# Interface mutations in a minibinder against a bacterial ArsR family regulator

The binder covered a surface of a bacterial ArsR family transcriptional regulator where helices lay beside strands and a loop. This surface mixed nonpolar and aromatic side chains with polar and charged ones. The 84-residue minibinder faced it mainly through helix 1, with additional contacts from helices 2 and 4.

Target sequence: MPTMLPLLGQDACGLELARPAIEADAAEALALRVKALADPTRLRLLSIVAAAEAGEACVCDLTEPVGLSQPTVSHHLRVLTDAGFLERTKRGTWAYYRLVDGSLDALTARIAAI

Starting binder sequence: QSEESRKAFNWLEDVFSMMASEAVKQNGSPEDAKKQFLESVKNFMKTEDYKEAYKKLSPEDKKEFEKSIKELADKAAEAVKRRQ

Predicted starting complex, target first:
């Protein structure tokens, strides 16, 4: 009896997607931004900077609210800046941090579209 | 000069700016604020974290950084004076 070729093709497993899944490089980029926010101190720093009445915060004012050492606070600010959530600007002697407009909204939208 | 040097510079500058602010808050005299700031700088310069960051600095950024320490010490003293 002849073997049915269509039945042999039907032994293949297959995952079918209703829409494209996130690609590996996009997943890596997204994970880096999410990791930058996955820390209670960094969330507090972002909240303080975002809530500042002037729209920015002097770095000199950021140690007291979080109660950590200066090197530790500076490390957290660098992580947030490198991830694109904060922008550092120097004015005279002092550095100021500002939330990058739309950065949190962009991350939220990308997560929602997973 | 390089992006790595500028990131290390910004990190170090932030640490010392926060130390200067703390010295201003804790002292009622300009001389004591400057003394506390310089002591904090001396102690931090002994740490491995400082040494690793400093090694990343370009020669130009090292010169600028050393100048900025002197400026921060003076600004701490000035900030106490203005409060009086």
């Amino acid at each position: 009896m002849p073997t049915m070729l269509p039945l042999l093709g039907q032994d293949a497993c297959g995952l079918e997607l209703a829409r494209p899944a996130i690609e590996a490089d996009a997943a890596e980029a997204l994970a880096l931004r999410v990791k930058a926010l996955a820390d209670p101190t960094r969330l507090r720093l972002l909240s303080i900077v975002a809530a500042a009445e002037a729209g920015e915060a002097c770095v000199c004012d950021l140690t007291e609210p979080v109660g950590l050492s200066q090197p530790t606070v500076s490390h957290h600010l660098r992580v947030l800046t490198d991830a694109g959530f904060l922008e550092r600007t120097k004015r005279g002697t002092w550095a100021y941090y500002r939330l990058v407009d739309g950065s949190l909204d962009a991350l939220t939208a990308r997560i929602a579209a997973i | 000069q390089s992006e790595e040097s500028r990131k290390a510079f910004n990190w170090l500058e932030d640490v010392f700016s926060m130390m200067a602010s703390e010295a201003v808050k804790q002292n009622g005299s300009p001389e004591d604020a400057k003394k506390q700031f310089l002591e904090s700088v001396k102690n931090f310069m002994k740490t491995e974290d400082y040494k690793e960051a400093y090694k990343k600095l370009s020669p130009e950024d090292k010169k600028e950084f050393e100048k900025s320490i002197k400026e921060l010490a003076d600004k701490a003293a000035e900030a106490v004076k203005r409060r009086q």

All structures and binding effects described here were computed, and would need confirmation by experiment. Each trial was built on and compared with the baseline, the best design up to that point.

## Trial 1: alanine in place of Glu13

Glu13, on binder helix 1, formed salt bridges with target Arg88 and Lys90 and rested against the latter. The predicted outcome for alanine in its place was a large loss. No reliable binding arrangement emerged, probably because these basic strand residues had lost an acidic partner. The baseline was retained.

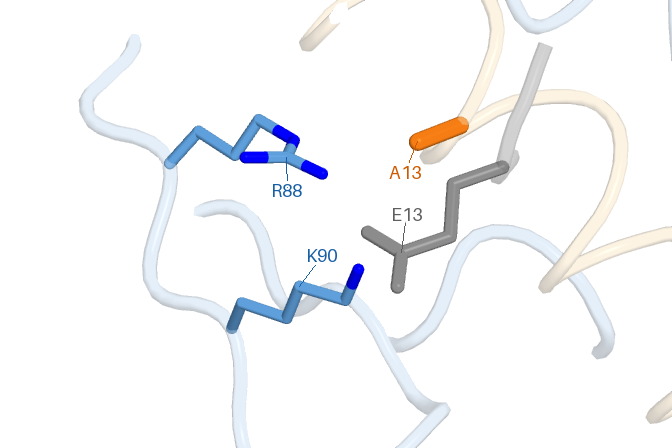
Alanine in place of Glu13 near target Arg88 and Lys90, with the old side chain gray, the new one orange and target residues blue. These views use one predicted model apiece and draw its polar contacts as dashes; the text follows the consensus of the predictions, so the two can differ.

## Trial 2: alanine in place of Glu13, tryptophan in place of Asp14

Alanine at position 13 was paired with tryptophan in place of binder Asp14, which contacted target Val59, formed a salt bridge with Arg88 and hydrogen-bonded to Tyr97. Following these mutations, the complex showed greatly impaired predicted binding. Its geometry was uncertain, and because the alanine alone had been so damaging, the effect of tryptophan could not be separated.

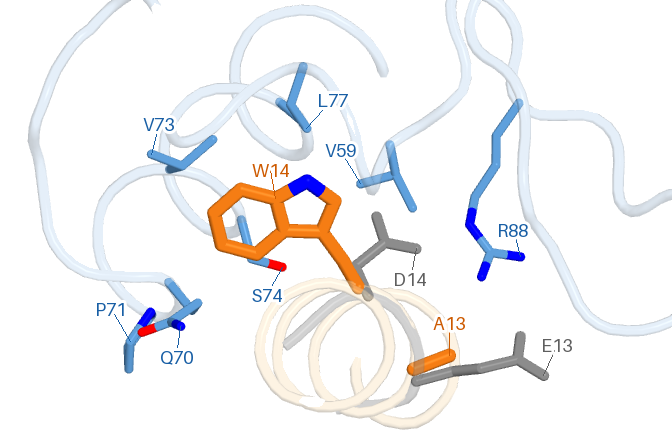
Alanine in place of Glu13 and tryptophan in place of Asp14, overlaid on the baseline pose, with target residues including Val59, Ser74 and Arg88.

## Trial 3: aspartate in place of Glu13, phenylalanine in place of Asp14

The binder's acidic partners for target Arg88 were changed again, Glu13 to aspartate and Asp14 to phenylalanine. The computed call was far worse. The binder could not be placed with confidence. Either the shorter reach at position 13 or an uncharged ring at position 14 could have been responsible.

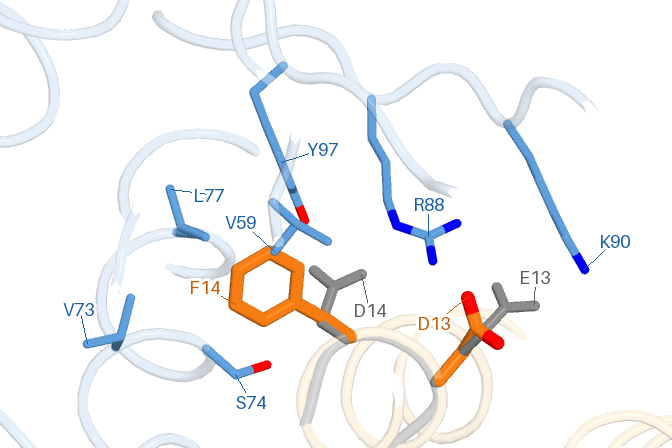
Aspartate in place of Glu13 and phenylalanine in place of Asp14, overlaid on the baseline pose, with target residues including Val59, Arg88, Lys90 and Tyr97.

## Trial 4: aspartate in place of Glu13, glycine in place of Ala20

Aspartate again replaced Glu13, the partner of target Arg88 and Lys90, while glycine replaced binder Ala20, which grazed target Trp94. Against the baseline, the predicted outcome was a wash, and neither mutation was kept. Asp13 preserved the salt bridges, and Gly20 made no lasting contact. Charge seemed to matter more than length at position 13, which pointed to phenylalanine as the likelier problem in trial 3.

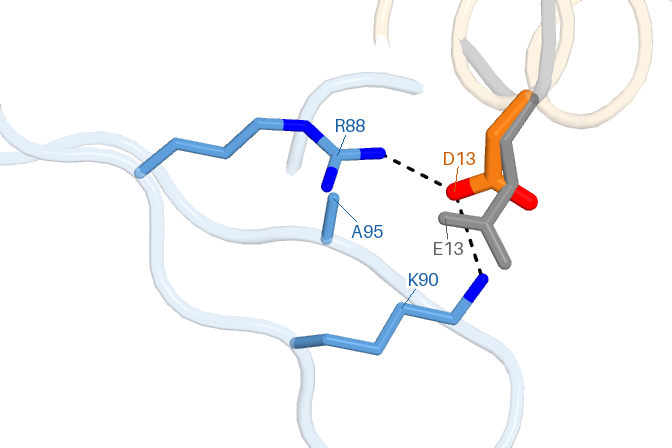
Aspartate in place of Glu13, with target Arg88, Lys90 and Ala95.

## Trial 5: glutamate in place of Ser21, isoleucine in place of Phe44

Binder Ser21 lay against target Cys60 and hydrogen-bonded to its backbone, while Phe44, on helix 2, contacted target Pro71. Following their replacement by glutamate and isoleucine, respectively, modelled binding was severely impaired. No well-defined complex was obtained. Glutamate may have crowded Cys60, or isoleucine may have covered Pro71 poorly, but neither was tested alone.

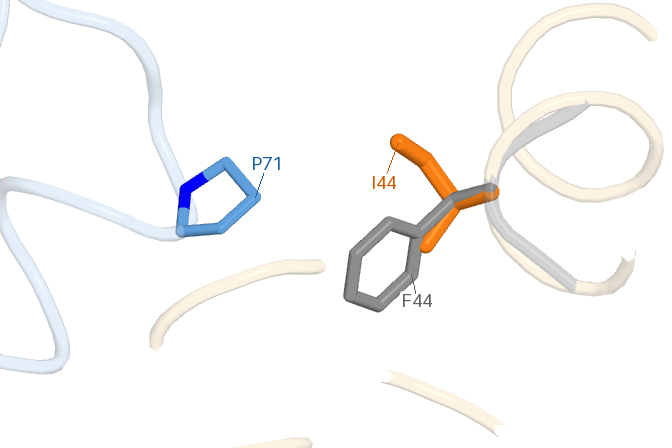
Isoleucine in place of Phe44, overlaid on the baseline pose, with target Pro71.

## Trial 6: glycine in place of both Met18 and Ala20

Binder Met18 nestled among Val59, Gln70, Val73 and Ser74 on the target helices, whereas Ala20 only brushed target Trp94. For glycine at both positions, the prediction was worse. Gly18 scarcely reached target Cys60 and Gln70, and Gly20 still brushed Trp94. Binder Trp11 lost its backbone hydrogen bond to Ser74, and binder Val15 and Met19 lost contact with Gln70. Since Gly20 had been tolerated in trial 4, loss of methionine packing was the likelier cause.

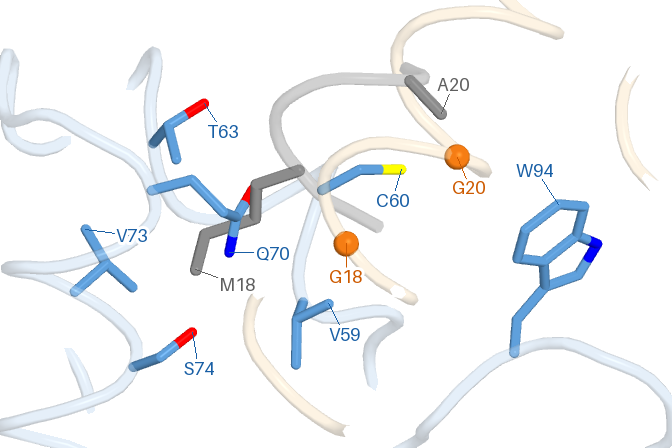
Glycine in place of Met18 and Ala20, with target residues including Val59, Gln70, Val73 and Trp94.

## Trial 7: arginine in place of Met18

Binder Met18, seated against target Val59 and Val73, was next changed to arginine alone. The expected binding outcome was a large loss relative to the baseline. No dependable pose remained, plausibly because this partly nonpolar site could not accommodate a bulky charged group.

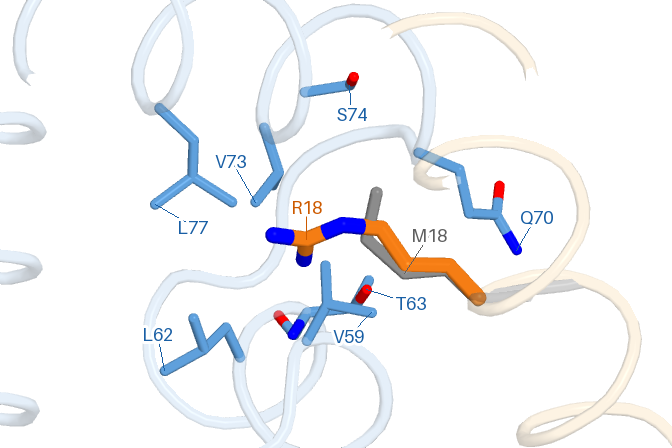
Arginine in place of Met18, overlaid on the baseline pose, with target residues including Val59, Gln70, Val73 and Ser74.

## Trial 8: lysine in place of Glu13

Lysine reversed the charge of binder Glu13, which bridged target Arg88 and Lys90. Following this mutation, computed binding was sharply impaired. The binder's placement became uncertain, consistent with repulsion replacing attraction.

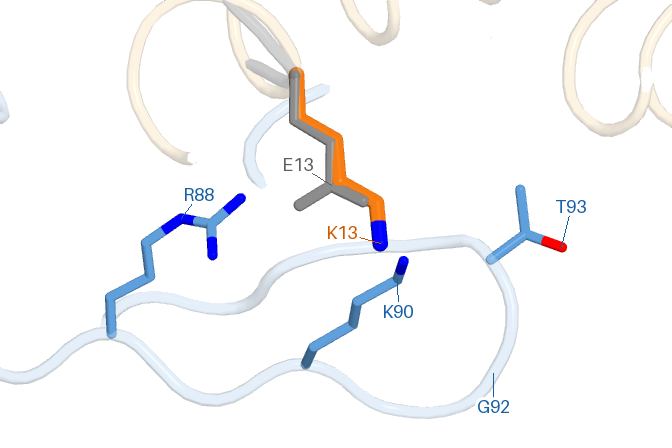
Lysine in place of Glu13, overlaid on the baseline pose, with target Arg88, Lys90, Gly92 and Thr93.

## Trial 9: tyrosine in place of Trp11

Trp11, on binder helix 1, lay against target Pro71 and Ser74, with hydrogen bonds to the Pro71 backbone and to Ser74. For tyrosine in its place, the computed call was better, and this variant became the baseline. Tyr11 kept the packing and the bond from its own backbone to Ser74, but lost the other hydrogen bonds. The contacts did not explain the gain, although the smaller ring may have fitted more easily.

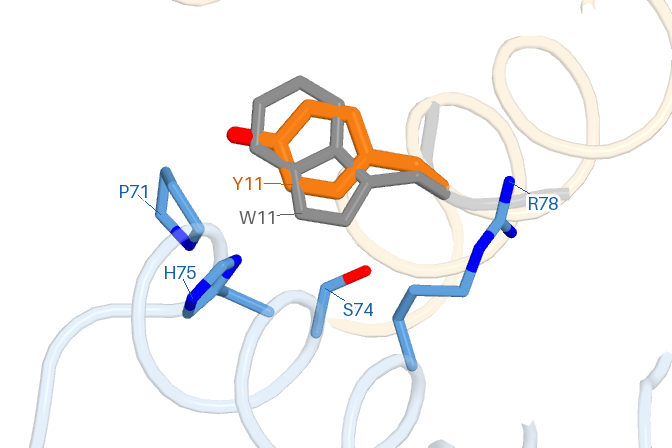
Tyrosine in place of Trp11, with target Pro71, Ser74, His75 and Arg78.

## Trial 10: leucine in place of Val15, isoleucine in place of Glu22

Binder Val15 contacted target Gln70 and Pro71, while binder Glu22 only skimmed Gln70. The predicted outcome for leucine and isoleucine at these respective positions was a large loss against the new baseline. The complex had no trustworthy geometry. Leucine may have been too large for the space, though a contribution from position 22 could not be excluded.

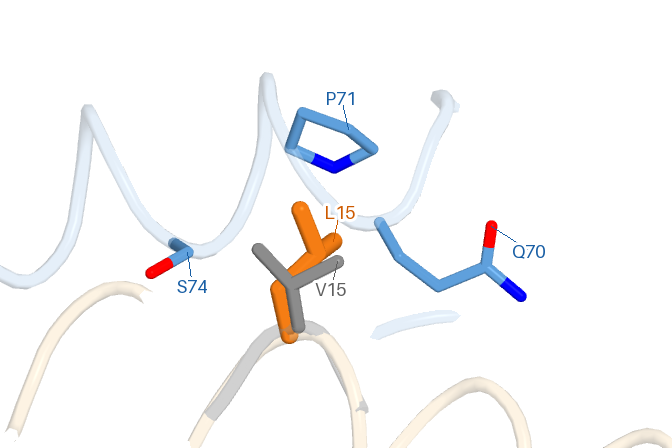
Leucine in place of Val15, overlaid on the baseline pose, with target Gln70, Pro71 and Ser74.

## Trial 11: leucine in place of Glu13

Leucine replaced the binder glutamate that paired with target Arg88 and Lys90. Following this mutation, the complex showed much weaker predicted binding. Leu13 still touched Lys90, but its salt bridges were gone, and binder Asp14 no longer packed against target Tyr97. Bulk apparently could not substitute for negative charge.

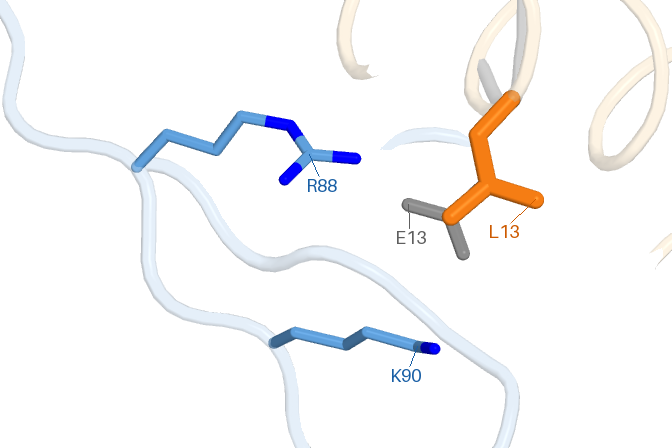
Leucine in place of Glu13, with target Arg88 and Lys90.

## Trial 12: threonine in place of Ser17

Threonine added a methyl group to binder Ser17, which rested on target Trp94. The prediction was essentially no difference, so serine stayed. Thr17 kept the Trp94 contact, and binder Lys75 gained a hydrogen bond to target Thr93. The site appeared to accept either small hydroxyl side chain.

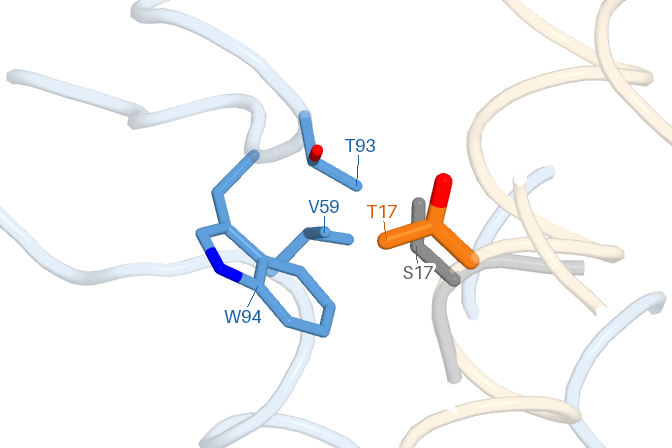
Threonine in place of Ser17, with target Val59, Thr93 and Trp94.

## Trial 13: glutamate in place of Asn10, leucine in place of Phe44

Binder Asn10 touched and hydrogen-bonded to target Arg88, and binder Phe44 covered target Pro71. The modelled outcome for glutamate and leucine in their respective places was a wash, leaving the baseline unchanged. Glu10 formed salt bridges with target Arg78 and Arg88, while Leu44 hardly reached Pro71. Added attraction may have offset lost packing, or both effects may have been small.

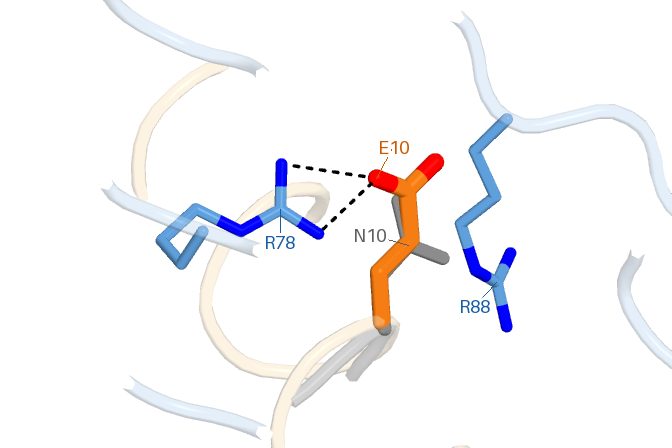
Glutamate in place of Asn10, with target Arg78 and Arg88.

## Trial 14: asparagine in place of Ala8

Ala8, early in binder helix 1, had no persistent contact with the target. Following its replacement by asparagine, the complex showed improved predicted binding, and Asn8 joined Tyr11 in the baseline. Asn8 hydrogen-bonded to target Arg78, suggesting that the longer polar side chain usefully extended the interface.

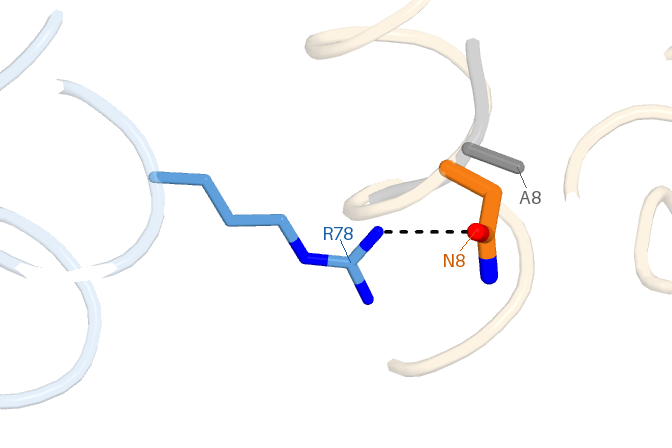
Asparagine in place of Ala8, with target Arg78.

## Trial 15: alanine in place of Ser21, glutamate in place of Lys75

In this baseline, binder Ser21 touched target Cys60, and Lys75, on helix 4, touched Thr93 in a target loop. For alanine and glutamate in their respective places, the computed call was better, and both were carried forward. Ala21 stayed against Cys60, while Glu75 contacted target Thr93 and Trp94 and hydrogen-bonded to the latter. Binder Ala20 also settled against Trp94. Closer engagement of that ring may have helped, but neither mutation was isolated.

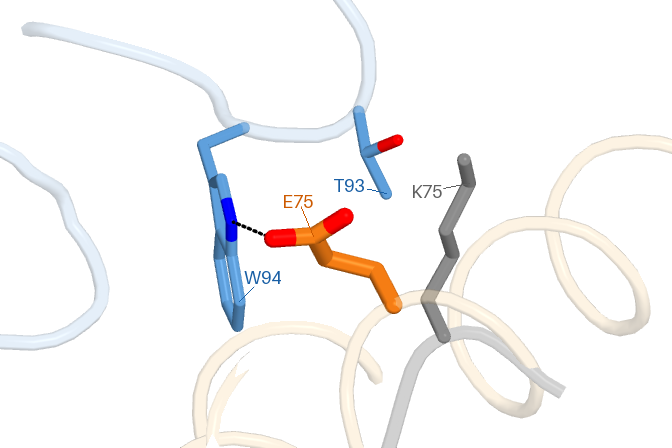
Glutamate in place of Lys75, with target Thr93 and Trp94.

## Trial 16: lysine in place of Glu13, methionine in place of Ala20

Lysine replaced binder Glu13, still paired with target Arg88 and Lys90, and methionine replaced Ala20, now against target Trp94. The predicted outcome was a large loss. Lys13 brought a positive charge close to Lys90. Met20 kept the Trp94 contact, but binder Glu75 lost its contacts with Thr93 and Trp94. Given trial 8, charge reversal was probably sufficient to explain the result.

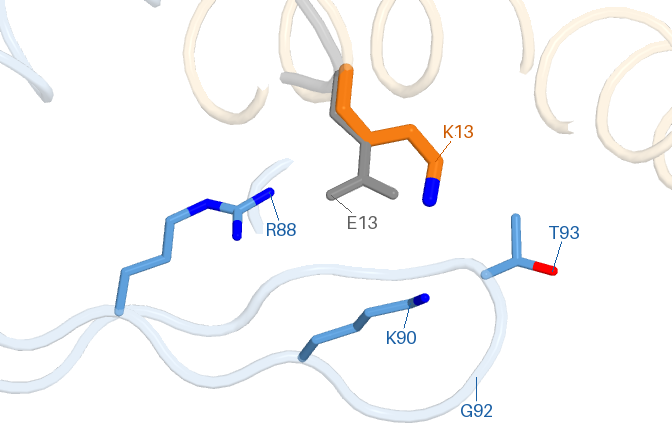
Lysine in place of Glu13, with target Arg88, Lys90, Gly92 and Thr93.

## The final design and the target's preferences

The best design came from trial 15 and was predicted to bind far better than the start. It carried asparagine in place of Ala8, tyrosine in place of Trp11, alanine in place of Ser21 and glutamate in place of Lys75.

Final binder sequence: QSEESRKNFNYLEDVFSMMAAEAVKQNGSPEDAKKQFLESVKNFMKTEDYKEAYKKLSPEDKKEFEKSIKELADEAAEAVKRRQ

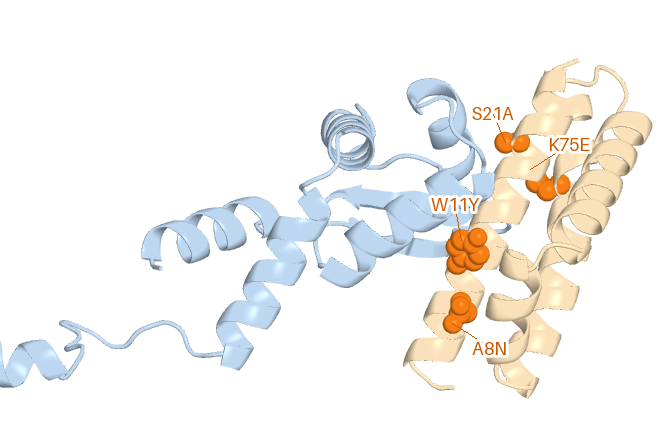
The final complex, with the target pale blue, the binder pale orange and side chains that differ from the start as orange spheres.

The predictions favored an interface carried by binder helix 1, with an acidic residue at position 13 facing target Arg88 and Lys90, aspartate at 14 beside Arg88 and Tyr97, and nonpolar methionine at 18 against Val59 and Val73. They preferred tyrosine to tryptophan at binder position 11, and asparagine to alanine at 8, within reach of target Arg78. Alanine at 21 and glutamate at 75 were favored as a pair, while position 17 accepted serine or threonine.

The predictions most clearly disfavored removing or reversing the charge at binder position 13 and placing arginine at 18. Aromatic residues at 14, leucine at 15, glycine at 18 and glutamate at 21 also appeared best avoided, although each was tested only alongside another mutation.